The target was an archaeal protein containing an ArnR1-like winged helix-turn-helix domain, with this sequence: MNPMRRQRDFPVTLYRILLYLSRMRSKDKNTKRLIRIERATGVDRKELKKILNSLVEAELVDIIDSGEVGRGGHPRVHWEITEAGKVWRSDIGRFIQLGQKMGEYPRSFFFLPSDEL

The starting design was a 94-residue minibinder: SEEEELQAEILKQFIFLILEKLDKGEPISLDEARAYLENNGLKPEHTAILMALVEGHVSGKLSADQLDSVLSDFYDEFEEDPEKFVKQFAKELQ

Co-folded model of the target and the binder:
């Protein structure tokens, strides 16, 4: 499956991930686990894990170990946006706005797929 | 295999639907949940486990937070060995 064929490109994808994590910052950790991020952004699991790892490496997102273990023995983890991540989300937002002024991006690119449900 | 990928997609979409209902505080219809899994062709043994989880929530044995966590565990772990996870979880429901 090619994520770009779902009317998304990399800046929009990044923006949506950071937007979701910004909205969920004060929420329960379950809202920031992998399946919740995937559902909210529409990014397939494999690509989402790659992007999240890159965001953690760049210190735009933190990966948090809750200290609990899932039923298959794996650590339960979730993601939190950093202050730098919030700044970068705003920078990407300005890029998307310019794309919309040029007629290249639809207005829906500012919204999470889950907002349209 | 192609069949395993289809089964995993059915499971993912089902979990998405359940999590949406939990987020909205909407009741979960056991009949609708079972029909979804059966109409999409999920293996009967996997359907039974997922239905036991949803029934546990509907009956009050699992809170919404507990159901959320267990479904999230399944999703985090299922690509490694979905049959092992299902077997381990079935033992815990007994």
């Amino acid at each position: 499956m090619n994520p770009m064929r779902r009317q998304r490109d990399f800046p929009v994808t990044l923006y949506r991930i950071l937007l979701y994590l910004s909205r969920m910052r004060s929420k329960d950790k379950n809202t920031k686990r992998l399946i919740r991020i995937e559902r909210a952004t529409g990014v397939d699991r494999k690509e989402l894990k790659k992007i999240l790892n890159s965001l953690v490496e760049a210190e735009l997102v933190d990966i948090i170990d809750s200290g609990e273990v899932g039923r298959g023995g794996h650590p339960r983890v979730h993601w939190e946006i950093t202050e730098a991540g919030k700044v970068w989300r705003s920078d990407i937002g300005r890029f998307i706005q310019l794309g919309q002024k040029m007629g290249e991006y639809p207005r829906s690119f500012f919204f999470l797929p889950s907002d349209e449900l | 295999s192609e069949e395993e990928e289809l089964q995993a997609e059915i499971l993912k979409q089902f979990i998405f639907l359940i999590l949406e209902k939990l987020d909205k505080g909407e009741p979960i219809s056991l009949d609708e949940a079972r029909a979804y899994l059966e109409n999409n062709g999920l293996k009967p043994e996997h359907t039974a486990i997922l239905m036991a989880l949803v029934e546990g929530h509907v009956s009050g044995k699992l809170s919404a937070d507990q159901l959320d966590s267990v479904l999230s565990d399944f999703y985090d772990e299922f690509e490694e060995d979905p049959e092992k996870f299902v077997k381990q979880f079935a033992k815990e429901l007994q």

The site on the target was rich in positive charge. In one region, a helix displayed the hydrophobic Ile35 beside Arg36, Glu38 and Arg39, with Arg33 and Arg45 nearby. In another, a glycine-rich loop ran from Gly70 to Arg76. The binder met this surface mainly with helices 1, 4 and 5.

All the structures here were computed, and so was every verdict on whether a mutation helped, hurt or made no difference; nothing was measured. Each trial mutated the best binder so far, which we'll call the parent sequence, and only a variant that outranked it took its place.

## Trial 1: p.Glu20Leu

We began on binder helix 1 with p.Glu20Leu. The glutamate lay against target Arg39 and formed a salt bridge with it. Predicted binding by the variant trailed far behind that of the parent sequence. The binder could no longer be placed reliably on the target, perhaps because leucine offered the arginine no opposite charge.

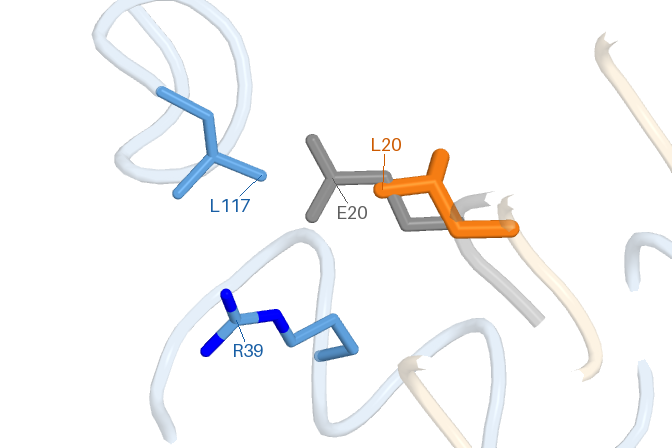
Here is p.Glu20Leu, with the old side chain in gray, the new one in orange, and target Arg39 and Leu117 in blue. Dashes in these pictures mark polar contacts in a single prediction; the text follows the consensus of the predictions, so the two can differ.

## Trial 2: p.Asp73Tyr

On helix 4, p.Asp73Tyr replaced an aspartate that formed salt bridges with target Arg33 and Arg76 and rested against Gly70. Basically, this pushed modelled binding sharply downward. No convincing complex emerged. A bulky, neutral ring was probably a poor substitute for a small acid between arginines.

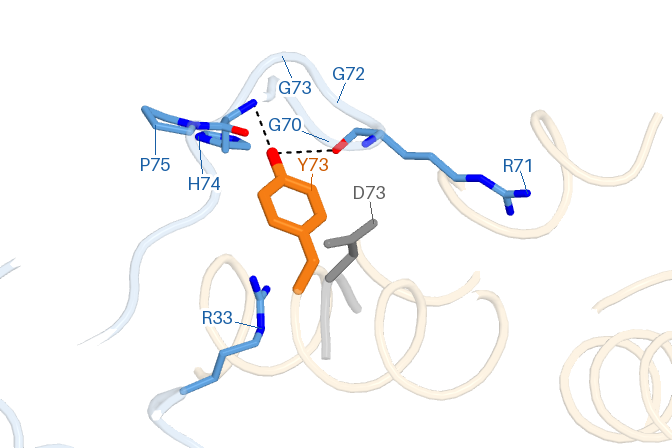
The p.Asp73Tyr mutation appears with target Arg33 and the loop from Gly70 to Pro75.

## Trial 3: p.Leu19Phe

Back on helix 1, p.Leu19Phe changed a leucine that sat against target Ile35 and Arg36. Given this mutation, the binder was predicted to bind better, and the variant became the parent sequence. Phe19 kept those contacts and also reached target Arg39, although binder Ser69 lost its hydrogen bond to target Asn30. The larger ring plausibly covered more of the isoleucine and the arginines' hydrocarbon stems.

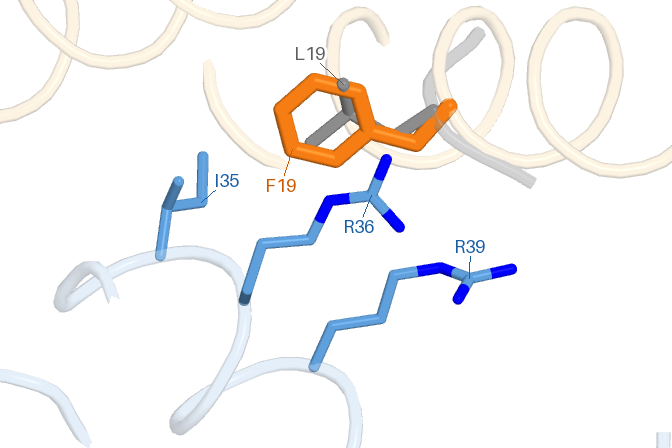
This view shows p.Leu19Phe with target Ile35, Arg36 and Arg39.

## Trial 4: p.Glu80Gln

In a binder loop, p.Glu80Gln neutralized a glutamate that only grazed target His74. Its computed effect on binding was essentially null, so it was not kept. Gln80 settled against the same histidine, suggesting that the charge mattered little here.

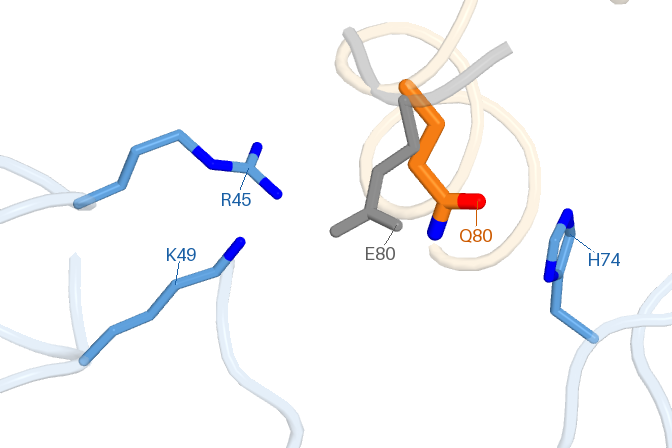
Target Arg45, Lys49 and His74 are drawn around p.Glu80Gln.

## Trial 5: p.Glu20Tyr and p.Glu77Asn

Next, p.Glu20Tyr came together with p.Glu77Asn. By now binder Glu20 only brushed target Arg39, while binder Glu77 touched target Gly72 and His74 and hydrogen-bonded to the Gly72 backbone. Next to the parent sequence, the variant was predicted to bind far worse. It had no dependable bound structure, and we could not apportion the blame between the mutations.

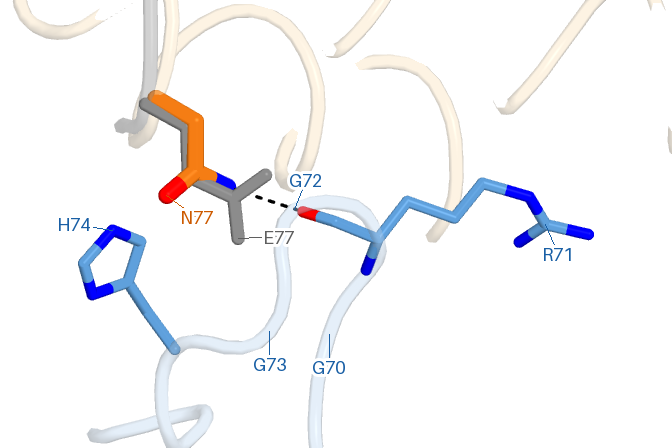
The p.Glu77Asn mutation is shown beside target residues Gly70 to His74.

## Trial 6: p.Tyr75Gln

With p.Tyr75Gln, we came to a helix 4 tyrosine that lay against target Ile35 and Arg45, hydrogen-bonded to Glu38, and made a backbone hydrogen bond with Arg45. Given this mutation, binding was expected to diminish. Of those contacts, Gln75 retained only Ile35, while binder Phe16 gained a backbone hydrogen bond with target Arg39. Glutamine presumably lacked the broad packing surface of the ring.

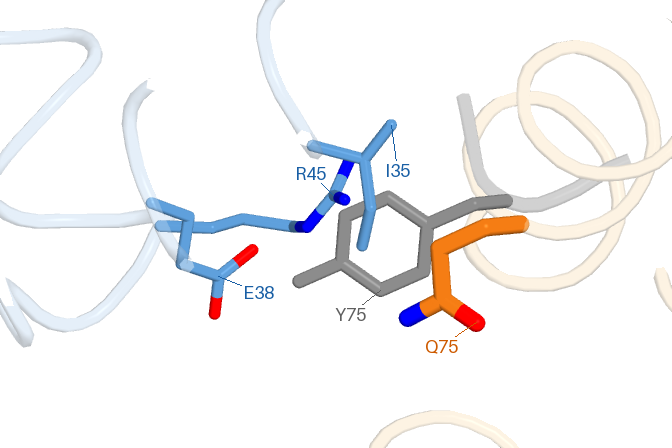
Here is p.Tyr75Gln with target Ile35, Glu38 and Arg45.

## Trial 7: p.Asp23Thr

On helix 1, p.Asp23Thr replaced an aspartate that formed salt bridges with target Arg36 and Arg39. The variant's computed binding fell far short of the parent sequence's. Its position on the target became uncertain, likely because neutral threonine could not sustain that charge pairing.

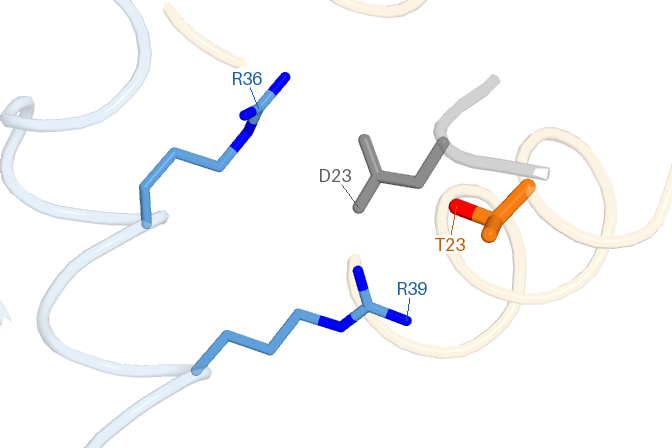
Target Arg36 and Arg39 appear alongside p.Asp23Thr.

## Trial 8: p.Asp73His and p.Glu77Thr

The mutations p.Asp73His and p.Glu77Thr both replaced acids on helix 4. The aspartate paired with target Arg33 and Arg76, and the glutamate met target Gly72 and His74. Together, they drove predicted binding steeply down. No trustworthy arrangement remained. Losing the aspartate's salt bridges was a plausible cause, but neither substitution was tested alone.

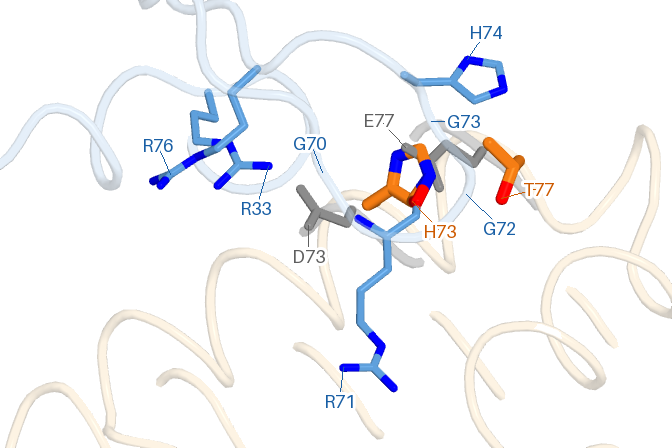
This view shows p.Asp73His and p.Glu77Thr with target Arg33, Arg76 and residues Gly70 to His74.

## Trial 9: p.Phe16Asp

Then came p.Phe16Asp, at a helix 1 ring that spread across target Ile35, Glu38 and Arg39. With this mutation, the binder was predicted to bind far worse. The calculation did not settle on a credible complex. Aspartate probably gave up hydrophobic packing while bringing a negative charge close to target Glu38.

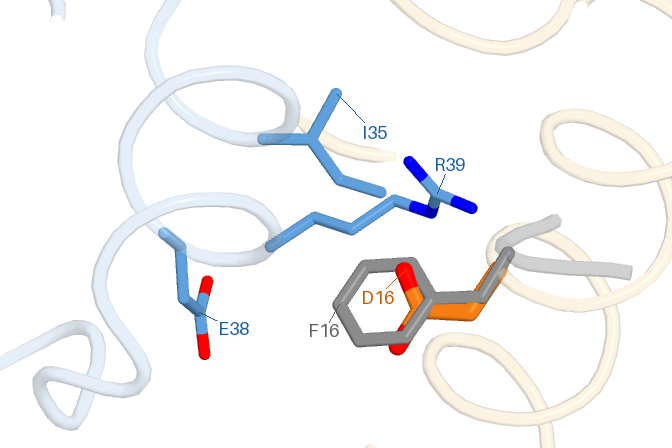
The p.Phe16Asp mutation is drawn with target Ile35, Glu38 and Arg39.

## Trial 10: p.Asp73Tyr with Phe19

Here p.Asp73Tyr returned, this time in a parent sequence carrying Phe19. The aspartate still bridged target Arg33 and Arg76 and touched Gly70. The computed effect on binding was strongly unfavorable. Again the binder lacked a reliable placement, so the added packing on helix 1 apparently could not compensate.

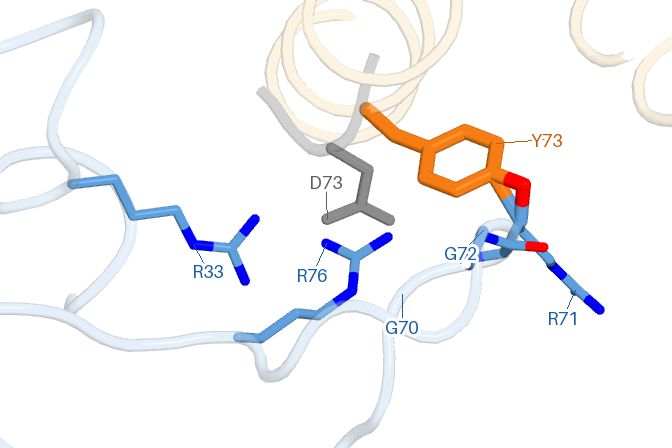
Here is p.Asp73Tyr with target Arg33, Gly70, Arg71, Gly72 and Arg76.

## Trial 11: p.Lys12His

On helix 1, p.Lys12His changed the lysine that formed a salt bridge with target Glu38. Given this mutation, the expectation was greatly diminished binding. His12 instead leaned on target Arg45 and hydrogen-bonded to it. Binder Ile15 lost target Ile35, and binder Phe19 and Asp23 lost target Arg36. Meanwhile, binder Asp68 and Ser69 picked up target Arg39 and Arg71, respectively. The lysine's salt bridge may have held helix 1 in register.

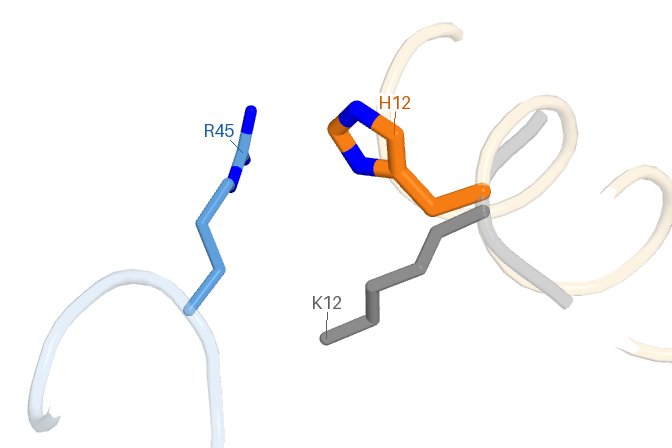
The p.Lys12His mutation is shown with target Arg45, with the old binder superimposed on the new pose.

## Trial 12: p.Lys84Asp

On helix 5, p.Lys84Asp reversed the charge of a residue that just skimmed target Gly72. Predicted binding by the variant resembled that of the parent sequence, which stayed in place. Asp84 made no lasting contact. Binder Ser69 regained its hydrogen bond to target Asn30, and binder Phe85 slipped off target Arg71. The mutated position seemed peripheral.

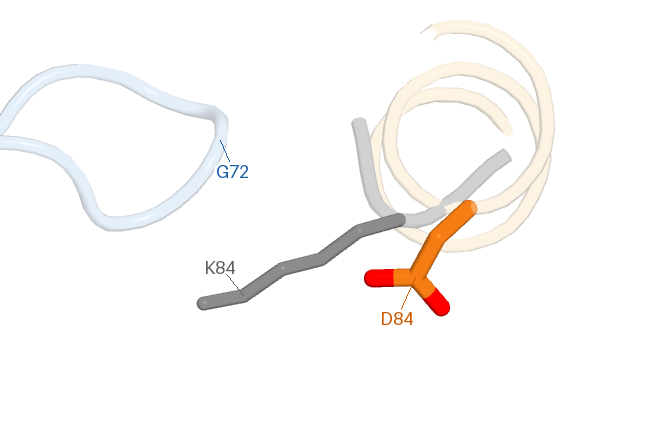
Target Gly72 is drawn with p.Lys84Asp.

## Trial 13: p.Tyr75Lys

With p.Tyr75Lys, we revisited the tyrosine that contacted target Ile35, Glu38 and Arg45. Basically, this sent modelled binding a long way down. There was no well-defined complex to inspect. Like glutamine, lysine lacked the ring, and repulsion from target Arg45 may have added to the cost.

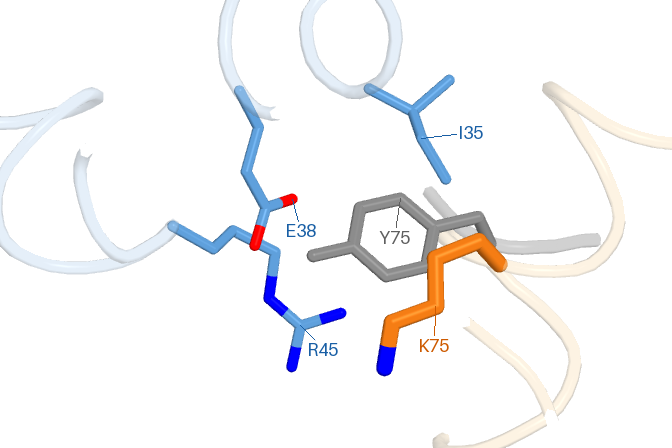
This view shows p.Tyr75Lys with target Ile35, Glu38 and Arg45.

## Trial 14: p.His46Arg

Over on helix 3, p.His46Arg changed a residue with no persistent target contact. Given this mutation, the binder was predicted to bind better, and it was carried forward into the parent sequence. Arg46 did not engage the target steadily either, and binder Phe85 and Glu92 lost their packing and salt bridge, respectively, with target Arg71. The contacts did not explain the gain.

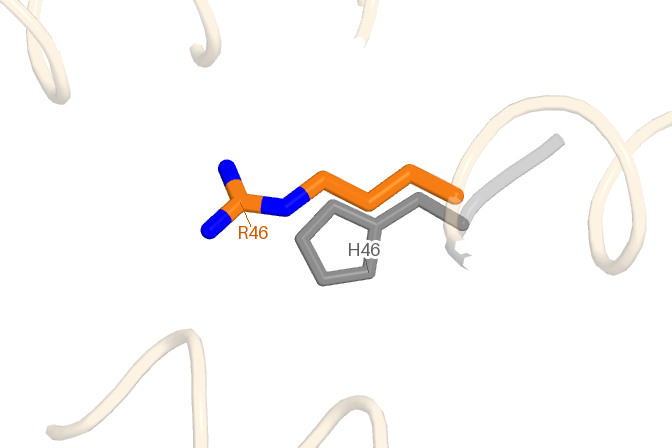
Here is p.His46Arg, with no target residue near enough to be drawn.

## Trial 15: p.Val70Tyr and p.Glu77Gly

On helix 4, p.Val70Tyr was combined with p.Glu77Gly. The valine rested on target Arg71, and the glutamate touched and hydrogen-bonded to target His74 and the Gly72 backbone. The computed effect on binding was strongly favorable, and both mutations joined the parent sequence.

Tyr70 kept the packing on target Arg71 and added a hydrogen bond, while Gly77 scarcely reached target His74. Binder Ser69, Phe78 and Gln88 gained contacts with target Arg33, Arg45 and Gly72, respectively, and binder Glu79 let go of Arg45. Tyrosine may have suited the arginine better, and glycine may have made room for the target loop, but the credit belonged to the pair.

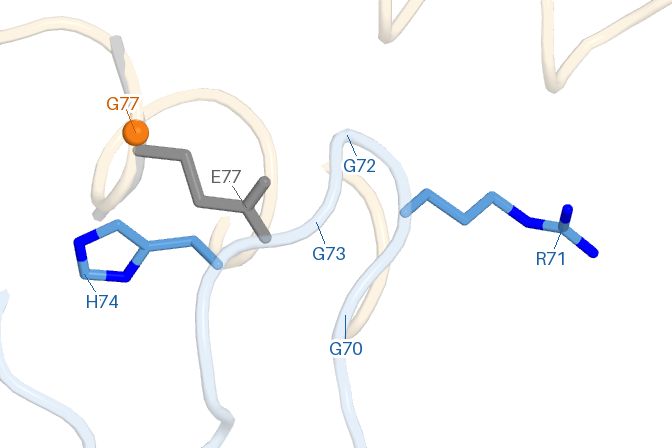
The p.Glu77Gly mutation appears beside target residues Gly70 to His74.

## Trial 16: p.Ser72Ala

Also on helix 4, p.Ser72Ala removed the hydroxyl from a serine lying against target Arg33. Next to the parent sequence, the variant was predicted to bind about equally well, and it was set aside. Alanine made the same contact, so the hydroxyl appeared dispensable.

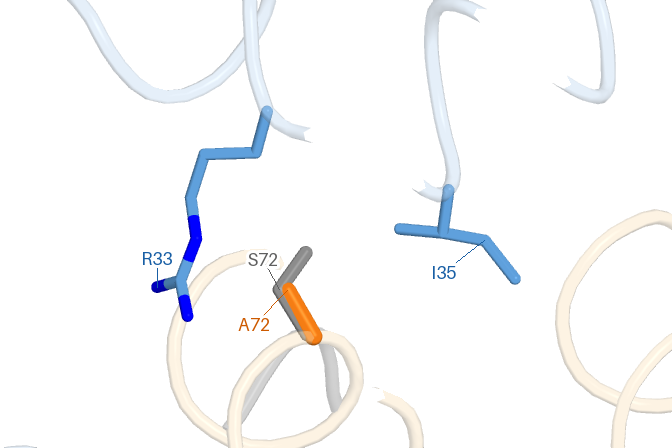
Target Arg33 and Ile35 are shown with p.Ser72Ala.

## Trial 17: p.Asp65Thr and p.Tyr75Phe

This trial paired p.Asp65Thr with p.Tyr75Phe. The aspartate sat near the like-charged target Asp28 and made a backbone hydrogen bond with Asn30; the tyrosine still met target Ile35, Glu38 and Arg45. Given both mutations, expected binding was roughly unaltered, and neither was kept.

Thr65 preserved the backbone bond without the charge conflict. Phe75 lost the hydrogen bond to target Glu38, but kept its other contacts and added Leu34. Binder Glu79 regained its salt bridge with target Arg45. The ring seemed to matter more than its hydroxyl, though the mutations could have offset each other.

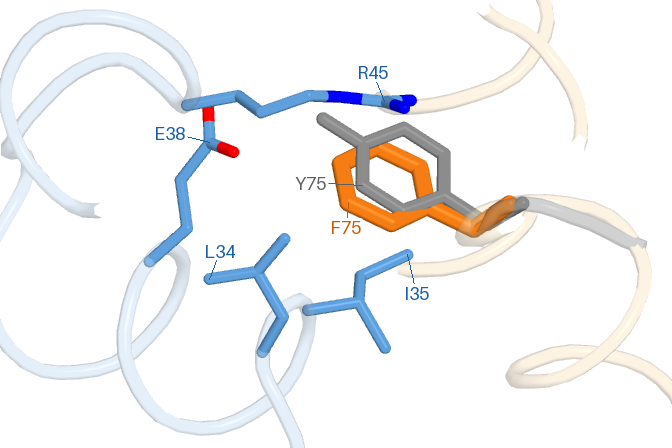
Here is p.Tyr75Phe with target Leu34, Ile35, Glu38 and Arg45.

## Trial 18: p.Glu79Arg

In the loop after helix 4, p.Glu79Arg replaced a glutamate that now formed a salt bridge with target Lys49. Predicted binding by the variant trailed that of the parent sequence. Arg79 lay against target Arg45, positive beside positive. Binder Tyr75 lost its hydrogen bonds to target Glu38 and Arg45, as did binder Ser69 to target Arg33. Repulsion probably unsettled the region, despite new salt bridges from binder Asp76 and Glu80 to target Arg45 and Lys49, respectively.

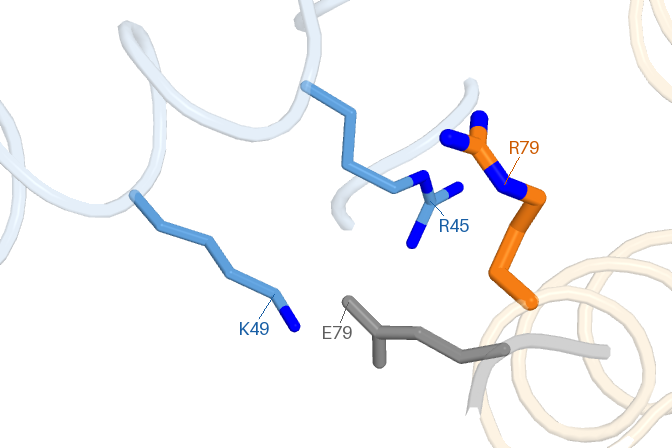
The p.Glu79Arg mutation is drawn with target Arg45 and Lys49.

## What the target favored

The best design carried p.Leu19Phe, p.His46Arg, p.Val70Tyr and p.Glu77Gly, and its predicted binding ranked far above that of the start: SEEEELQAEILKQFIFLIFEKLDKGEPISLDEARAYLENNGLKPERTAILMALVEGHVSGKLSADQLDSYLSDFYDGFEEDPEKFVKQFAKELQ

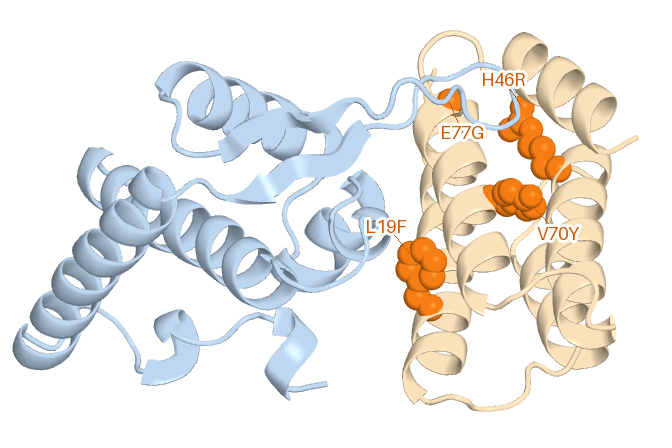
The whole complex shows the target in pale blue and the binder in pale orange, with side chains that differ from the start as orange spheres.

So what did this target want? First, the predictions favored aromatic side chains at binder positions 16, 19 and 75, gathered around target Ile35. Second, they favored matching charges around that patch: binder Asp23 for target Arg36 and Arg39, binder Asp73 for target Arg33 and Arg76, and binder Lys12 for target Glu38. Binder Glu20 also mattered, at least in the starting design. Against the target's glycine-rich loop, they favored binder Tyr70 and Gly77 together, and away from the interface they preferred binder Arg46 for no evident reason.

Binder positions 72, 80 and 84 tolerated the changes tried. The things to avoid, by these predictions, were removing the central charge pairs, trading the rings at binder positions 16 and 75 for nonaromatic polar or charged side chains, and placing a positive charge next to target Arg45.